Target, 4198_t:CDS:1 from Acaulospora morrowiae (possibly one domain of it): MEILDTRERLEEATSDEEAKIIQNESEARIERIIKKLSIAFKSKDLSRAKELTVKLQYWYNIRKAAVEWFPGKRAEIQH
Starting binder, a nanobody: DVQLQASGGGSVQAGGSLRLSCVASQNISDNNFLGWYRQVPGSQRERVALIFYESTLYAGSVEGRFTISRDNAKNSIYLQMNNLKPEDSAVYYCRASIGRSYWGQGTQVTVSS

The predicted pose of the binder on its target:
Amino acid sequence: MEILDTRERLEEATSDEEAKIIQNESEARIERIIKKLSIAFKSKDLSRAKELTVKLQYWYNIRKAAVEWFPGKRAEIQH
Amino acid sequence: DVQLQASGGGSVQAGGSLRLSCVASQNISDNNFLGWYRQVPGSQRERVALIFYESTLYAGSVEGRFTISRDNAKNSIYLQMNNLKPEDSAVYYCRASIGRSYWGQGTQVTVSS
């Protein structure tokens, strides 16, 4: 479950550097999915195109969250 | 500021079931990162279950026994816990990322053998 593991890593991030690494990972995933999506459309495999579109939405949301990340976004449970 | 109110904990014998609820003070939606974590005294908090859009992820020790769900209309996150074991005893915390990361105050689950 790379999507949820990566999204959790972003939630646990404590520095701009950690957030940037996740941003870069999500951008690489988006690029690969776009290439696969192009292939699925050319072969008229609409079921796979739908699956890839859902994954693209998830990785795009992760990228957006990483771009918007700032120190202090992570909160601790108050005692 | 978002507040998360966790409830549904209690004492139960091994093999029993509990359903935890977590109500957020603001709207939740599919694109929010939500989860349940648990902690026993002296240990680090551990992931139990996560939900993000239609994806879920479970700790190996609870997979097949626990189910996380979300009801956006009720601003609620749930954890259905079946076939409970003594090692499931812990304080359970809900978590929601809504602009910032927020935690509930916890609900105690105690499973006796």
């Amino acid at each position: 479950m790379e999507i949820l593991d990566t999204r959790e890593r972003l939630e646990e991030a404590t520095s701009d550097e950690e957030a940037k690494i996740i941003q870069n990972e999500s951008e690489a995933r988006i690029e690969r999915i776009i290439k696969k999506l192009s292939i699925a459309f050319k072969s008229k495999d609409l079921s796979r195109a739908k699956e890839l579109t859902v994954k693209l939405q998830y990785w795009y949301n992760i990228r957006k969250a990483a771009v918007e990340w700032f120190p202090g976004k992570r909160a601790e449970i108050q005692h | 500021d978002v507040q998360l109110q966790a409830s549904g904990g209690g004492s139960v014998q091994a093999g029993g079931s509990l359903r935890l609820s977590c109500v957020a003070s603001q709207n939740i939606s599919d694109n929010n990162f939500l989860g349940w974590y648990r902690q026993v005294p002296g240990s680090q908090r551990e992931r139990v279950a996560l939900i993000f859009y239609e994806s879920t992820l479970y700790a190996g020790s609870v997979e097949g026994r626990f189910t996380i769900s979300r009801d956006n209309a009720k601003n609620s996150i749930y954890l259905q816990m079946n076939n409970l074991k003594p090692e499931d005893s812990a304080v359970y915390y809900c978590r929601a990322s809504i602009g910032r990361s927020y935690w509930g105050q916890g609900t105690q689950v105690t499973v006796s053998s």

Every structure and every outcome below was computed by a model, and nothing was measured at the bench. Residues are numbered sequentially along each chain.

## Candidate 1: positions 53 and 57

The first candidate carried two replacements in CDR2 of the binder, Tyr53 to Phe and Leu57 to His. Tyr53 lay against the target's Gln57, Tyr58 and Asn61 and hydrogen-bonded to Asn61. Leu57 packed against the target's Met1 and Leu4.

For the Tyr53 to Phe, Leu57 to His variant, predicted affinity for the target fell far below that of the starting design, which remained the best design so far. The model no longer settled on a trustworthy docked arrangement, so there were no new contacts to read. One likely factor is that phenylalanine lacks the hydroxyl group tyrosine can use for hydrogen bonding, though the histidine may have mattered as much.

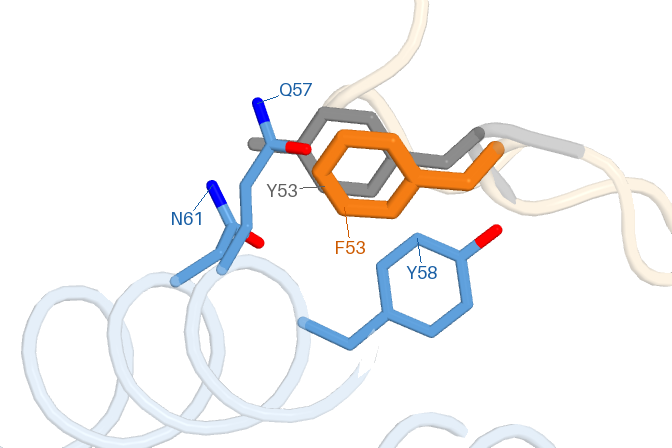
Tyr53 to Phe near the target's Gln57, Tyr58 and Asn61, with the old side chain in gray, the new one in orange and the target's residues in blue. Here and below, any dashes link polar atoms that lie close in one sampled model; a bond that most other predictions lack is treated as absent in the text.

## Candidate 2: positions 33 and 54

Here Phe33 to Gln, in CDR1, was combined with Glu54 to Ile, in CDR2. Phe33 packed against the target's Leu4, Arg7, Glu8 and Glu11. Glu54 made a hydrogen bond to the target's Tyr58 through its backbone, not its side chain.

Phe33 to Gln with Glu54 to Ile, predicted call: much worse. Neither replacement was kept. Again the interface could not be modelled with confidence. Glutamine is polar and has no aromatic ring, so it was probably a poor substitute for phenylalanine beside Leu4.

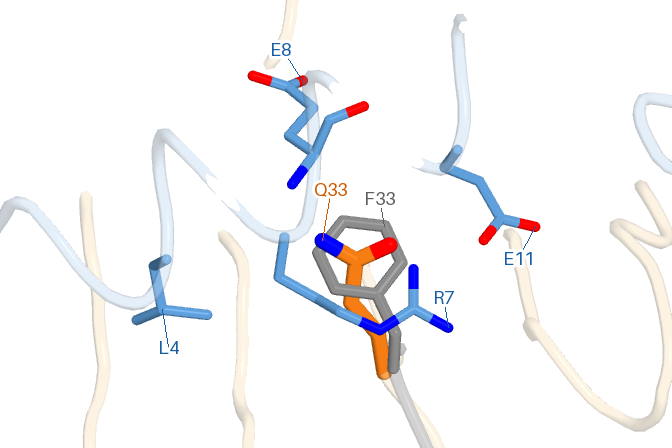
Phe33 to Gln, laid onto the earlier design's pose, near the target's Leu4, Arg7, Glu8 and Glu11.

## Candidate 3: positions 51 and 55

Both replacements fell in CDR2: Ile51 to Leu and Ser55 to Leu. Ile51 made only marginal contact with the target's Leu4. Ser55 packed against that same Leu4, with a small side chain to do it.

What happened to predicted binding with Ile51 to Leu and Ser55 to Leu was that it went up, and the pair was carried forward as the best design so far. Leu55 now reached the target's Met1, Ile3, Leu4 and Tyr58, while Leu51 still only grazed Leu4. Elsewhere in the binder, Arg47 gained packing against Glu8, Arg95 gained a hydrogen bond to the backbone of Glu11, and Glu54 now bonded to Tyr58 through its side chain instead of its backbone. A larger nonpolar side chain at 55 plausibly suited this largely nonpolar patch, although the two replacements were not separated.

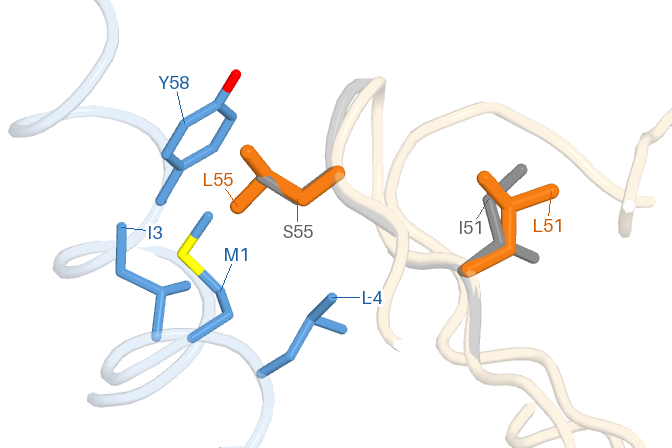
Ser55 to Leu and Ile51 to Leu near the target's Met1, Ile3, Leu4 and Tyr58.

## Candidate 4: positions 33 and 54 again

Phe33 to Arg was paired with Glu54 to Asp. Phe33 still packed against the target's Leu4, Arg7, Glu8 and Glu11, and Glu54 held its side-chain hydrogen bond to Tyr58.

For the Phe33 to Arg, Glu54 to Asp variant, predicted affinity relative to the best design so far fell by a large margin, and the pair was dropped. No reliable binding pose emerged. Arginine could in principle have attracted Glu8 and Glu11, but it also brought a positive charge close to the target's Arg7, which may have counted against it.

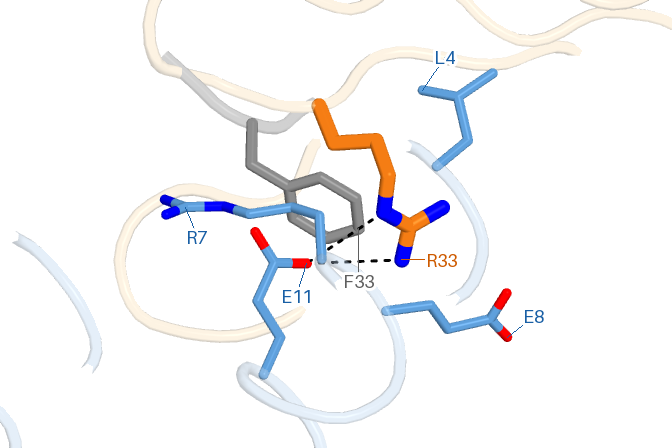
Phe33 to Arg near the target's Leu4, Arg7, Glu8 and Glu11.

## Candidate 5: positions 55 and 57

Leu55 to Pro and Leu57 to Gln changed two neighboring CDR2 leucines. Leu55 packed against the target's Met1, Ile3, Leu4 and Tyr58, and Leu57 against Met1 and Leu4.

Leu55 to Pro with Leu57 to Gln, predicted call: much worse. Both leucines stayed. The model gave no dependable placement of the binder. Replacing leucine with polar glutamine beside Met1 and Leu4 is one plausible cause, but proline's effect cannot be told apart from it.

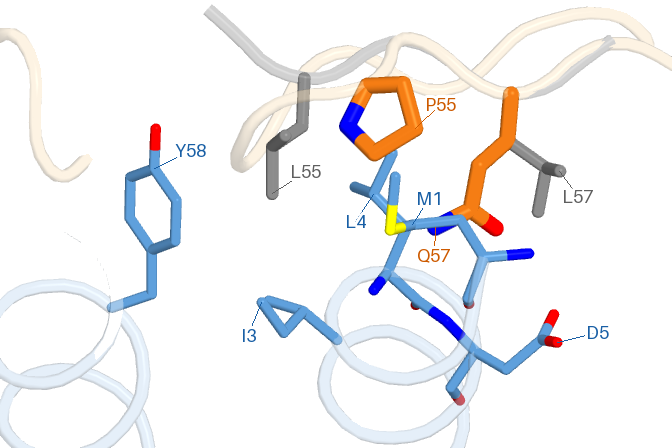
Leu55 to Pro and Leu57 to Gln, laid onto the earlier design's pose, near the target's Met1, Ile3, Leu4, Asp5 and Tyr58.

## Candidate 6: positions 100 and 101

This candidate moved to CDR3, with Arg100 to Ile and Ser101 to Met. Arg100 had only slight contact with the target's Glu11 and Lys73. Ser101 hydrogen-bonded to Glu11 and packed against it.

What happened to predicted binding with Arg100 to Ile and Ser101 to Met was that it went down sharply, so the best design so far stood. The docked arrangement was lost. Methionine is much bulkier than serine, and crowding at 101 may have contributed.

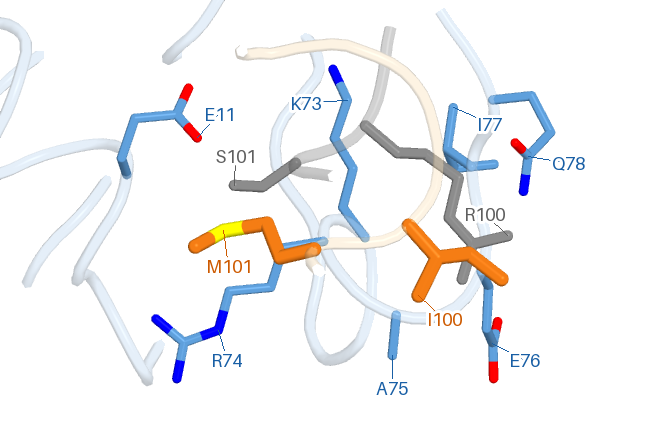
Ser101 to Met and Arg100 to Ile near the target's Glu11, Lys73, Arg74, Ala75, Glu76, Ile77 and Gln78.

## Candidate 7: positions 101 and 102

Ser101 to Asn came with Tyr102 to Phe, also in CDR3. Ser101 had its hydrogen bond and packing with the target's Glu11, while Tyr102 had no steady contact with the target.

For the Ser101 to Asn, Tyr102 to Phe variant, predicted affinity for the target fell relative to the best design so far, and neither replacement was adopted. This time the pose held. Asn101 kept its contacts with Glu11, added a hydrogen bond to that residue's backbone, packed against Arg74 and paired backbone to backbone with Lys73. Phe102 still touched nothing steadily. Meanwhile, the binder's Arg95 lost its packing against Glu11 and its bond to that residue's backbone, and Ser97 lost its hydrogen bond to Arg7. Those losses may have outweighed the gains at 101.

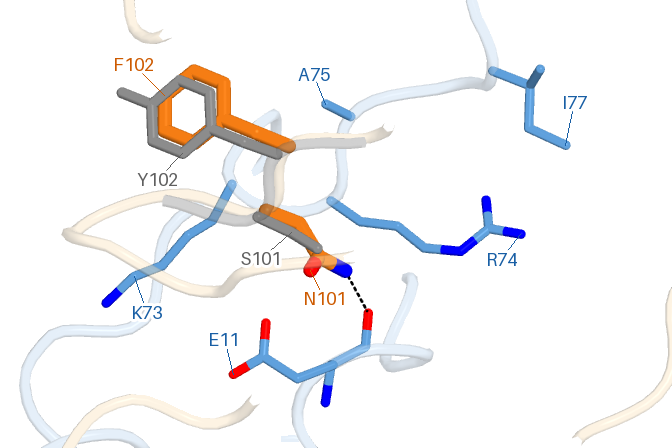
Ser101 to Asn and Tyr102 to Phe near the target's Glu11, Lys73, Arg74, Ala75 and Ile77.

## Candidate 8: positions 52 and 101

Phe52 to Leu, in CDR2, was joined with Ser101 to Gly, in CDR3. Phe52 packed broadly, against the target's Ile3, Leu4, Arg7, Tyr58, Asn61 and Ile62. Ser101 hydrogen-bonded to Glu11 and packed against it.

Phe52 to Leu with Ser101 to Gly, predicted call: better. Both were carried forward, making this the best design so far. Leu52 kept only Leu4 and Asn61, and Gly101 paired backbone to backbone with Lys73. The backbone of Asn31 gained a hydrogen bond to Asn61, while Arg95 lost its bond to the backbone of Glu11. The contacts do not readily explain the improvement, since the new side chains touched less than the old ones.

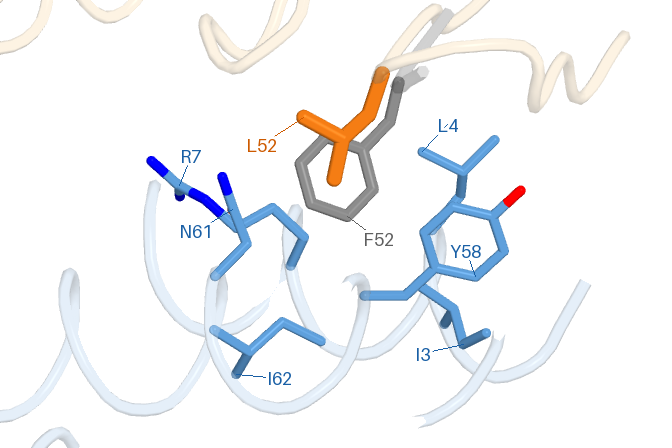
Phe52 to Leu near the target's Ile3, Leu4, Arg7, Tyr58, Asn61 and Ile62.

## Candidate 9: positions 52 and 101 again

Leu52 to Phe restored the earlier residue, and Gly101 to Phe introduced a new one. Leu52 packed against the target's Leu4 and Asn61. Gly101 had its backbone pairing with Lys73.

What happened to predicted binding with Leu52 to Phe and Gly101 to Phe was that it went down a great deal, and the best design so far kept Leu52 and Gly101. Phe52 regained Ile3 and Ile62, but Phe101 merely brushed Glu11 and Lys73, without the backbone pairing. Arg95 gained a salt bridge with Glu11 and Arg100 packed against Phe70, yet Phe33 lost Leu4, Tyr37 its hydrogen bond to Glu8, and Arg45 its packing on Ile77. Phe52 had served in earlier designs, so the bulk of Phe101 is the likelier burden, though this is not proven.

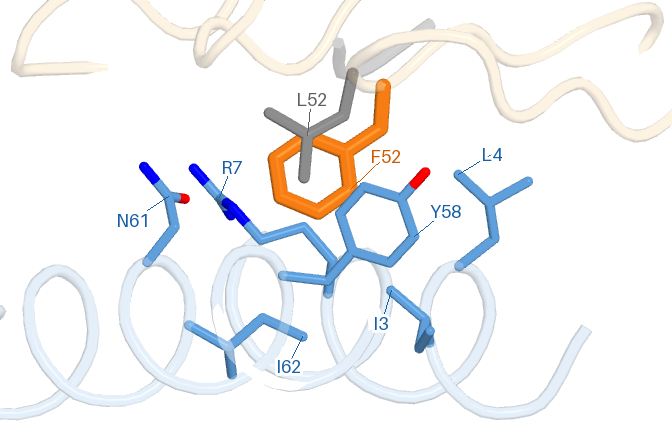
Leu52 to Phe near the target's Ile3, Leu4, Arg7, Tyr58, Asn61 and Ile62.

## Candidate 10: positions 33 and 99

Phe33 to Trp was combined with Gly99 to Thr in CDR3. Phe33 packed against the target's Leu4, Arg7, Glu8 and Glu11, whereas Gly99 came only just within reach of Phe70 and Lys73.

For the Phe33 to Trp, Gly99 to Thr variant, predicted affinity for the target fell far below that of the best design so far, which did not change. The model found no convincing pose. Tryptophan is aromatic like phenylalanine but larger, so a problem of fit is possible at 33, as it is at 99.

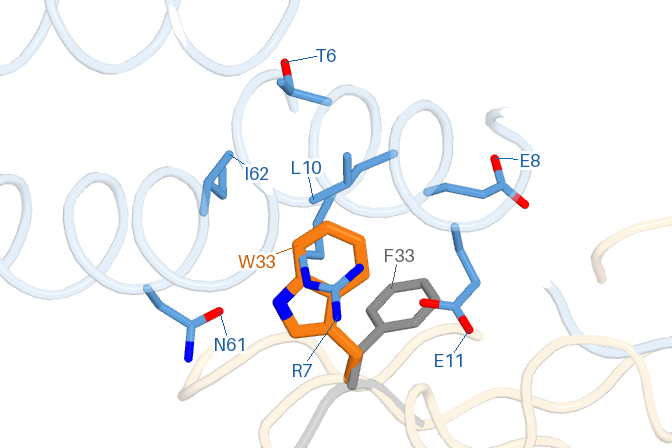
Phe33 to Trp, laid onto the earlier design's pose, near the target's Thr6, Arg7, Glu8, Leu10, Glu11, Asn61 and Ile62.

## Candidate 11: positions 51 and 53

In CDR2, Leu51 to Met accompanied Tyr53 to Leu. Leu51 hardly met the target's Leu4. Tyr53 packed against Gln57, Tyr58 and Asn61 and hydrogen-bonded to Asn61.

Leu51 to Met with Tyr53 to Leu, predicted call: worse. Neither was retained. Met51 contributed as little as Leu51 had, and Leu53 kept Gln57 and Tyr58 but lost Asn61. Leu52 gained packing on Tyr58, and the backbones of Glu54 and Leu55 bonded to it, but Glu54's side-chain bond to Tyr58 was lost, as were Phe33's packing on Leu4 and Arg47's on Glu8. Leucine's inability to hydrogen-bond through its side chain fits the loss of Asn61.

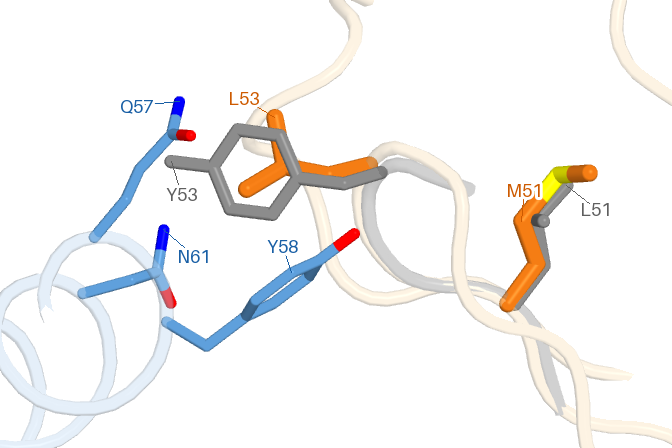
Tyr53 to Leu and Leu51 to Met near the target's Gln57, Tyr58 and Asn61.

## Candidate 12: positions 100 and 102

Arg100 to Lys and Tyr102 to Lys placed two lysines in CDR3. Arg100 now hydrogen-bonded to the backbone of the target's Gly72 and packed against Lys73. Tyr102 had a faint contact with Ala75.

What happened to predicted binding with Arg100 to Lys and Tyr102 to Lys was that it went down strongly, and the best design so far was left as it was. Lys100 only skimmed Phe70 and Lys73, and Lys102 only skimmed Glu76. Arg47 lost its packing on Glu8, and Ser97 lost its hydrogen bonds to Arg7 and Glu11. The extra positive charge at 102, in a region containing the target's Lys73 and Arg74, may have been unfavorable.

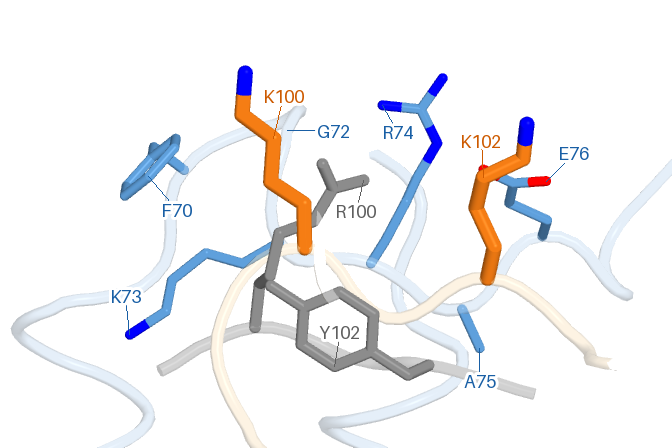
Arg100 to Lys and Tyr102 to Lys near the target's Phe70, Gly72, Lys73, Arg74, Ala75 and Glu76.

## Candidate 13: positions 50 and 53

Leu50 to Ser and Tyr53 to Ser trimmed two CDR2 side chains. Leu50 packed against the target's Leu4 and Glu8. Tyr53 packed against Gln57, Tyr58 and Asn61 and hydrogen-bonded to Asn61.

For the Leu50 to Ser, Tyr53 to Ser variant, predicted affinity relative to the best design so far dropped by a wide margin, and both replacements were discarded. Ser50 formed a hydrogen bond to Glu8 but lost Leu4, and Ser53 kept only Tyr58. Arg95 gained a salt bridge with Glu11 and Arg100 packed on Phe70, while Arg45 lost Ile77, Arg47 its salt bridge with Asp5, and Glu54 its bond to Tyr58. Serine is probably too small to replace the packing of either original residue.

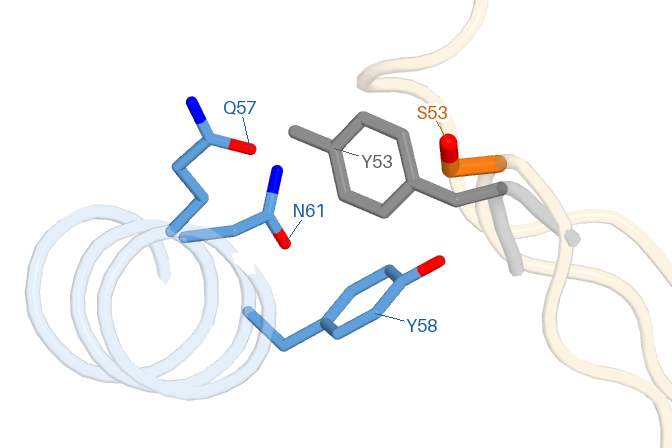
Tyr53 to Ser near the target's Gln57, Tyr58 and Asn61.

## Candidate 14: positions 33 and 50

Phe33 to Ala and Leu50 to Lys altered two neighbors in the interface. Phe33 packed against the target's Leu4, Arg7, Glu8 and Glu11, and Leu50 against Leu4 and Glu8.

Phe33 to Ala with Leu50 to Lys, predicted call: much worse. The pair was not kept. No pose could be trusted. Alanine removes nearly all of phenylalanine's packing surface, which probably hurt, although Lys50 may have done damage of its own.

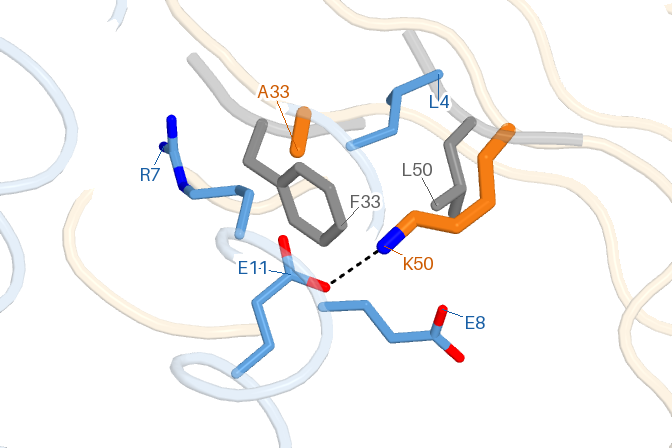
Phe33 to Ala and Leu50 to Lys near the target's Leu4, Arg7, Glu8 and Glu11.

## Candidate 15: positions 31 and 99

Asn31 to Ser, in CDR1, was paired with Gly99 to Glu, in CDR3. Asn31 made a backbone hydrogen bond to the target's Asn61. Gly99 sat at the edge of contact with Phe70 and Lys73.

What happened to predicted binding with Asn31 to Ser and Gly99 to Glu was that it went down steeply, so both original residues remained. The model lost its confident placement. The earlier contacts do not explain this: a backbone bond does not depend directly on the side chain, and a glutamate near Lys73 might have been expected to help.

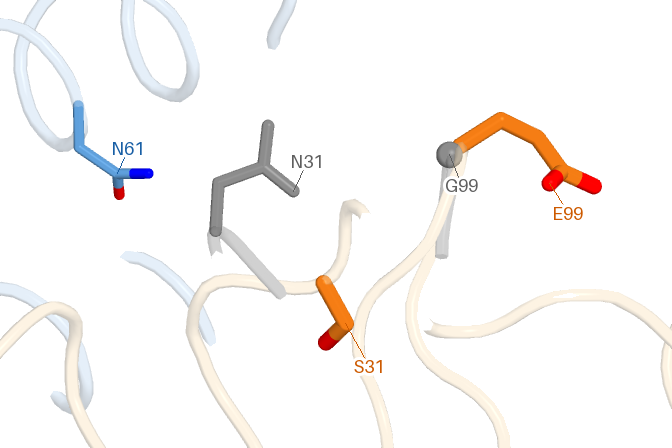
Gly99 to Glu and Asn31 to Ser, laid onto the earlier design's pose, near the target's Asn61.

## Candidate 16: positions 53 and 55

Tyr53 to Asp and Leu55 to Phe both lay in CDR2. Tyr53 packed against the target's Gln57, Tyr58 and Asn61 and hydrogen-bonded to Asn61. Leu55 packed against Met1, Ile3, Leu4 and Tyr58.

For the Tyr53 to Asp, Leu55 to Phe variant, predicted affinity for the target fell far below that of the best design so far, and neither replacement was kept. No firm interface was modelled. Aspartate is small and charged, so it probably could not stand in for tyrosine's aromatic packing; whether Phe55 also hurt is unresolved.

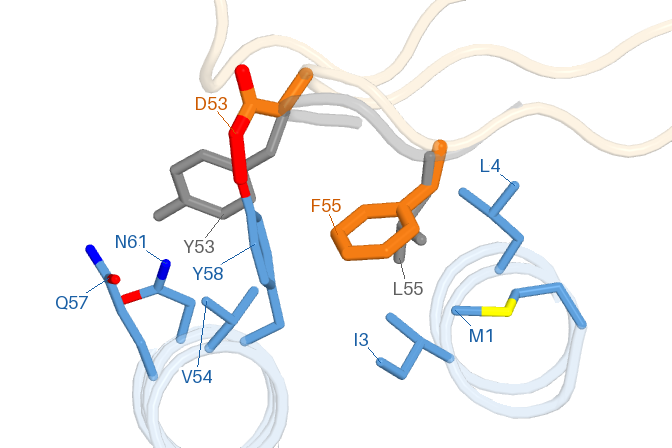
Leu55 to Phe and Tyr53 to Asp near the target's Met1, Ile3, Leu4, Val54, Gln57, Tyr58 and Asn61.

## The best design overall

Candidate 8 finished as the overall best, predicted to bind far better than the starting design. It differs from the start by Ile51 to Leu, Phe52 to Leu, Ser55 to Leu and Ser101 to Gly.

Final binder: DVQLQASGGGSVQAGGSLRLSCVASQNISDNNFLGWYRQVPGSQRERVALLLYELTLYAGSVEGRFTISRDNAKNSIYLQMNNLKPEDSAVYYCRASIGRGYWGQGTQVTVSS

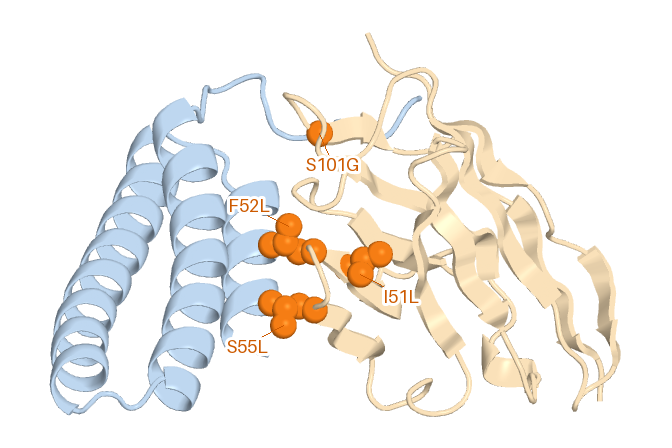
The whole final complex, with the target in pale blue, the binder in pale orange and the side chains that differ from the start as orange spheres.

## What this target wants from a binder

The predictions favor a nonpolar CDR2 surface against the target's Met1, Ile3 and Leu4. Leucine is favored at 50, 55 and 57: serine or lysine at 50, proline or phenylalanine at 55, and histidine or glutamine at 57 all appeared in losing pairs. At 52, leucine was accepted alongside Gly101, but its own contribution is unknown.

Two aromatic residues look hard to replace. Phe33 is favored over glutamine, arginine, tryptophan and alanine, which suggests that both ring and size matter. Tyr53 is favored over phenylalanine, leucine, serine and aspartate, consistent with a need for both packing and a hydrogen bond to Asn61. Every one of these variants carried a second replacement, so the evidence is suggestive only.

In CDR3, the predictions favor a small residue at 101, where glycine sat in the best design and asparagine, methionine and phenylalanine in losing ones. Arginine is the safer choice at 100, and glycine at 99, again from paired replacements. Arg47 and Arg95 form modelled salt bridges with the target's acidic Asp5, Glu8 and Glu12. They were never varied, so keeping them is sensible but untested. What to avoid, on this evidence, is polar or charged side chains in the leucine patch, bulk at 101, and added positive charge near Lys73 and Arg74.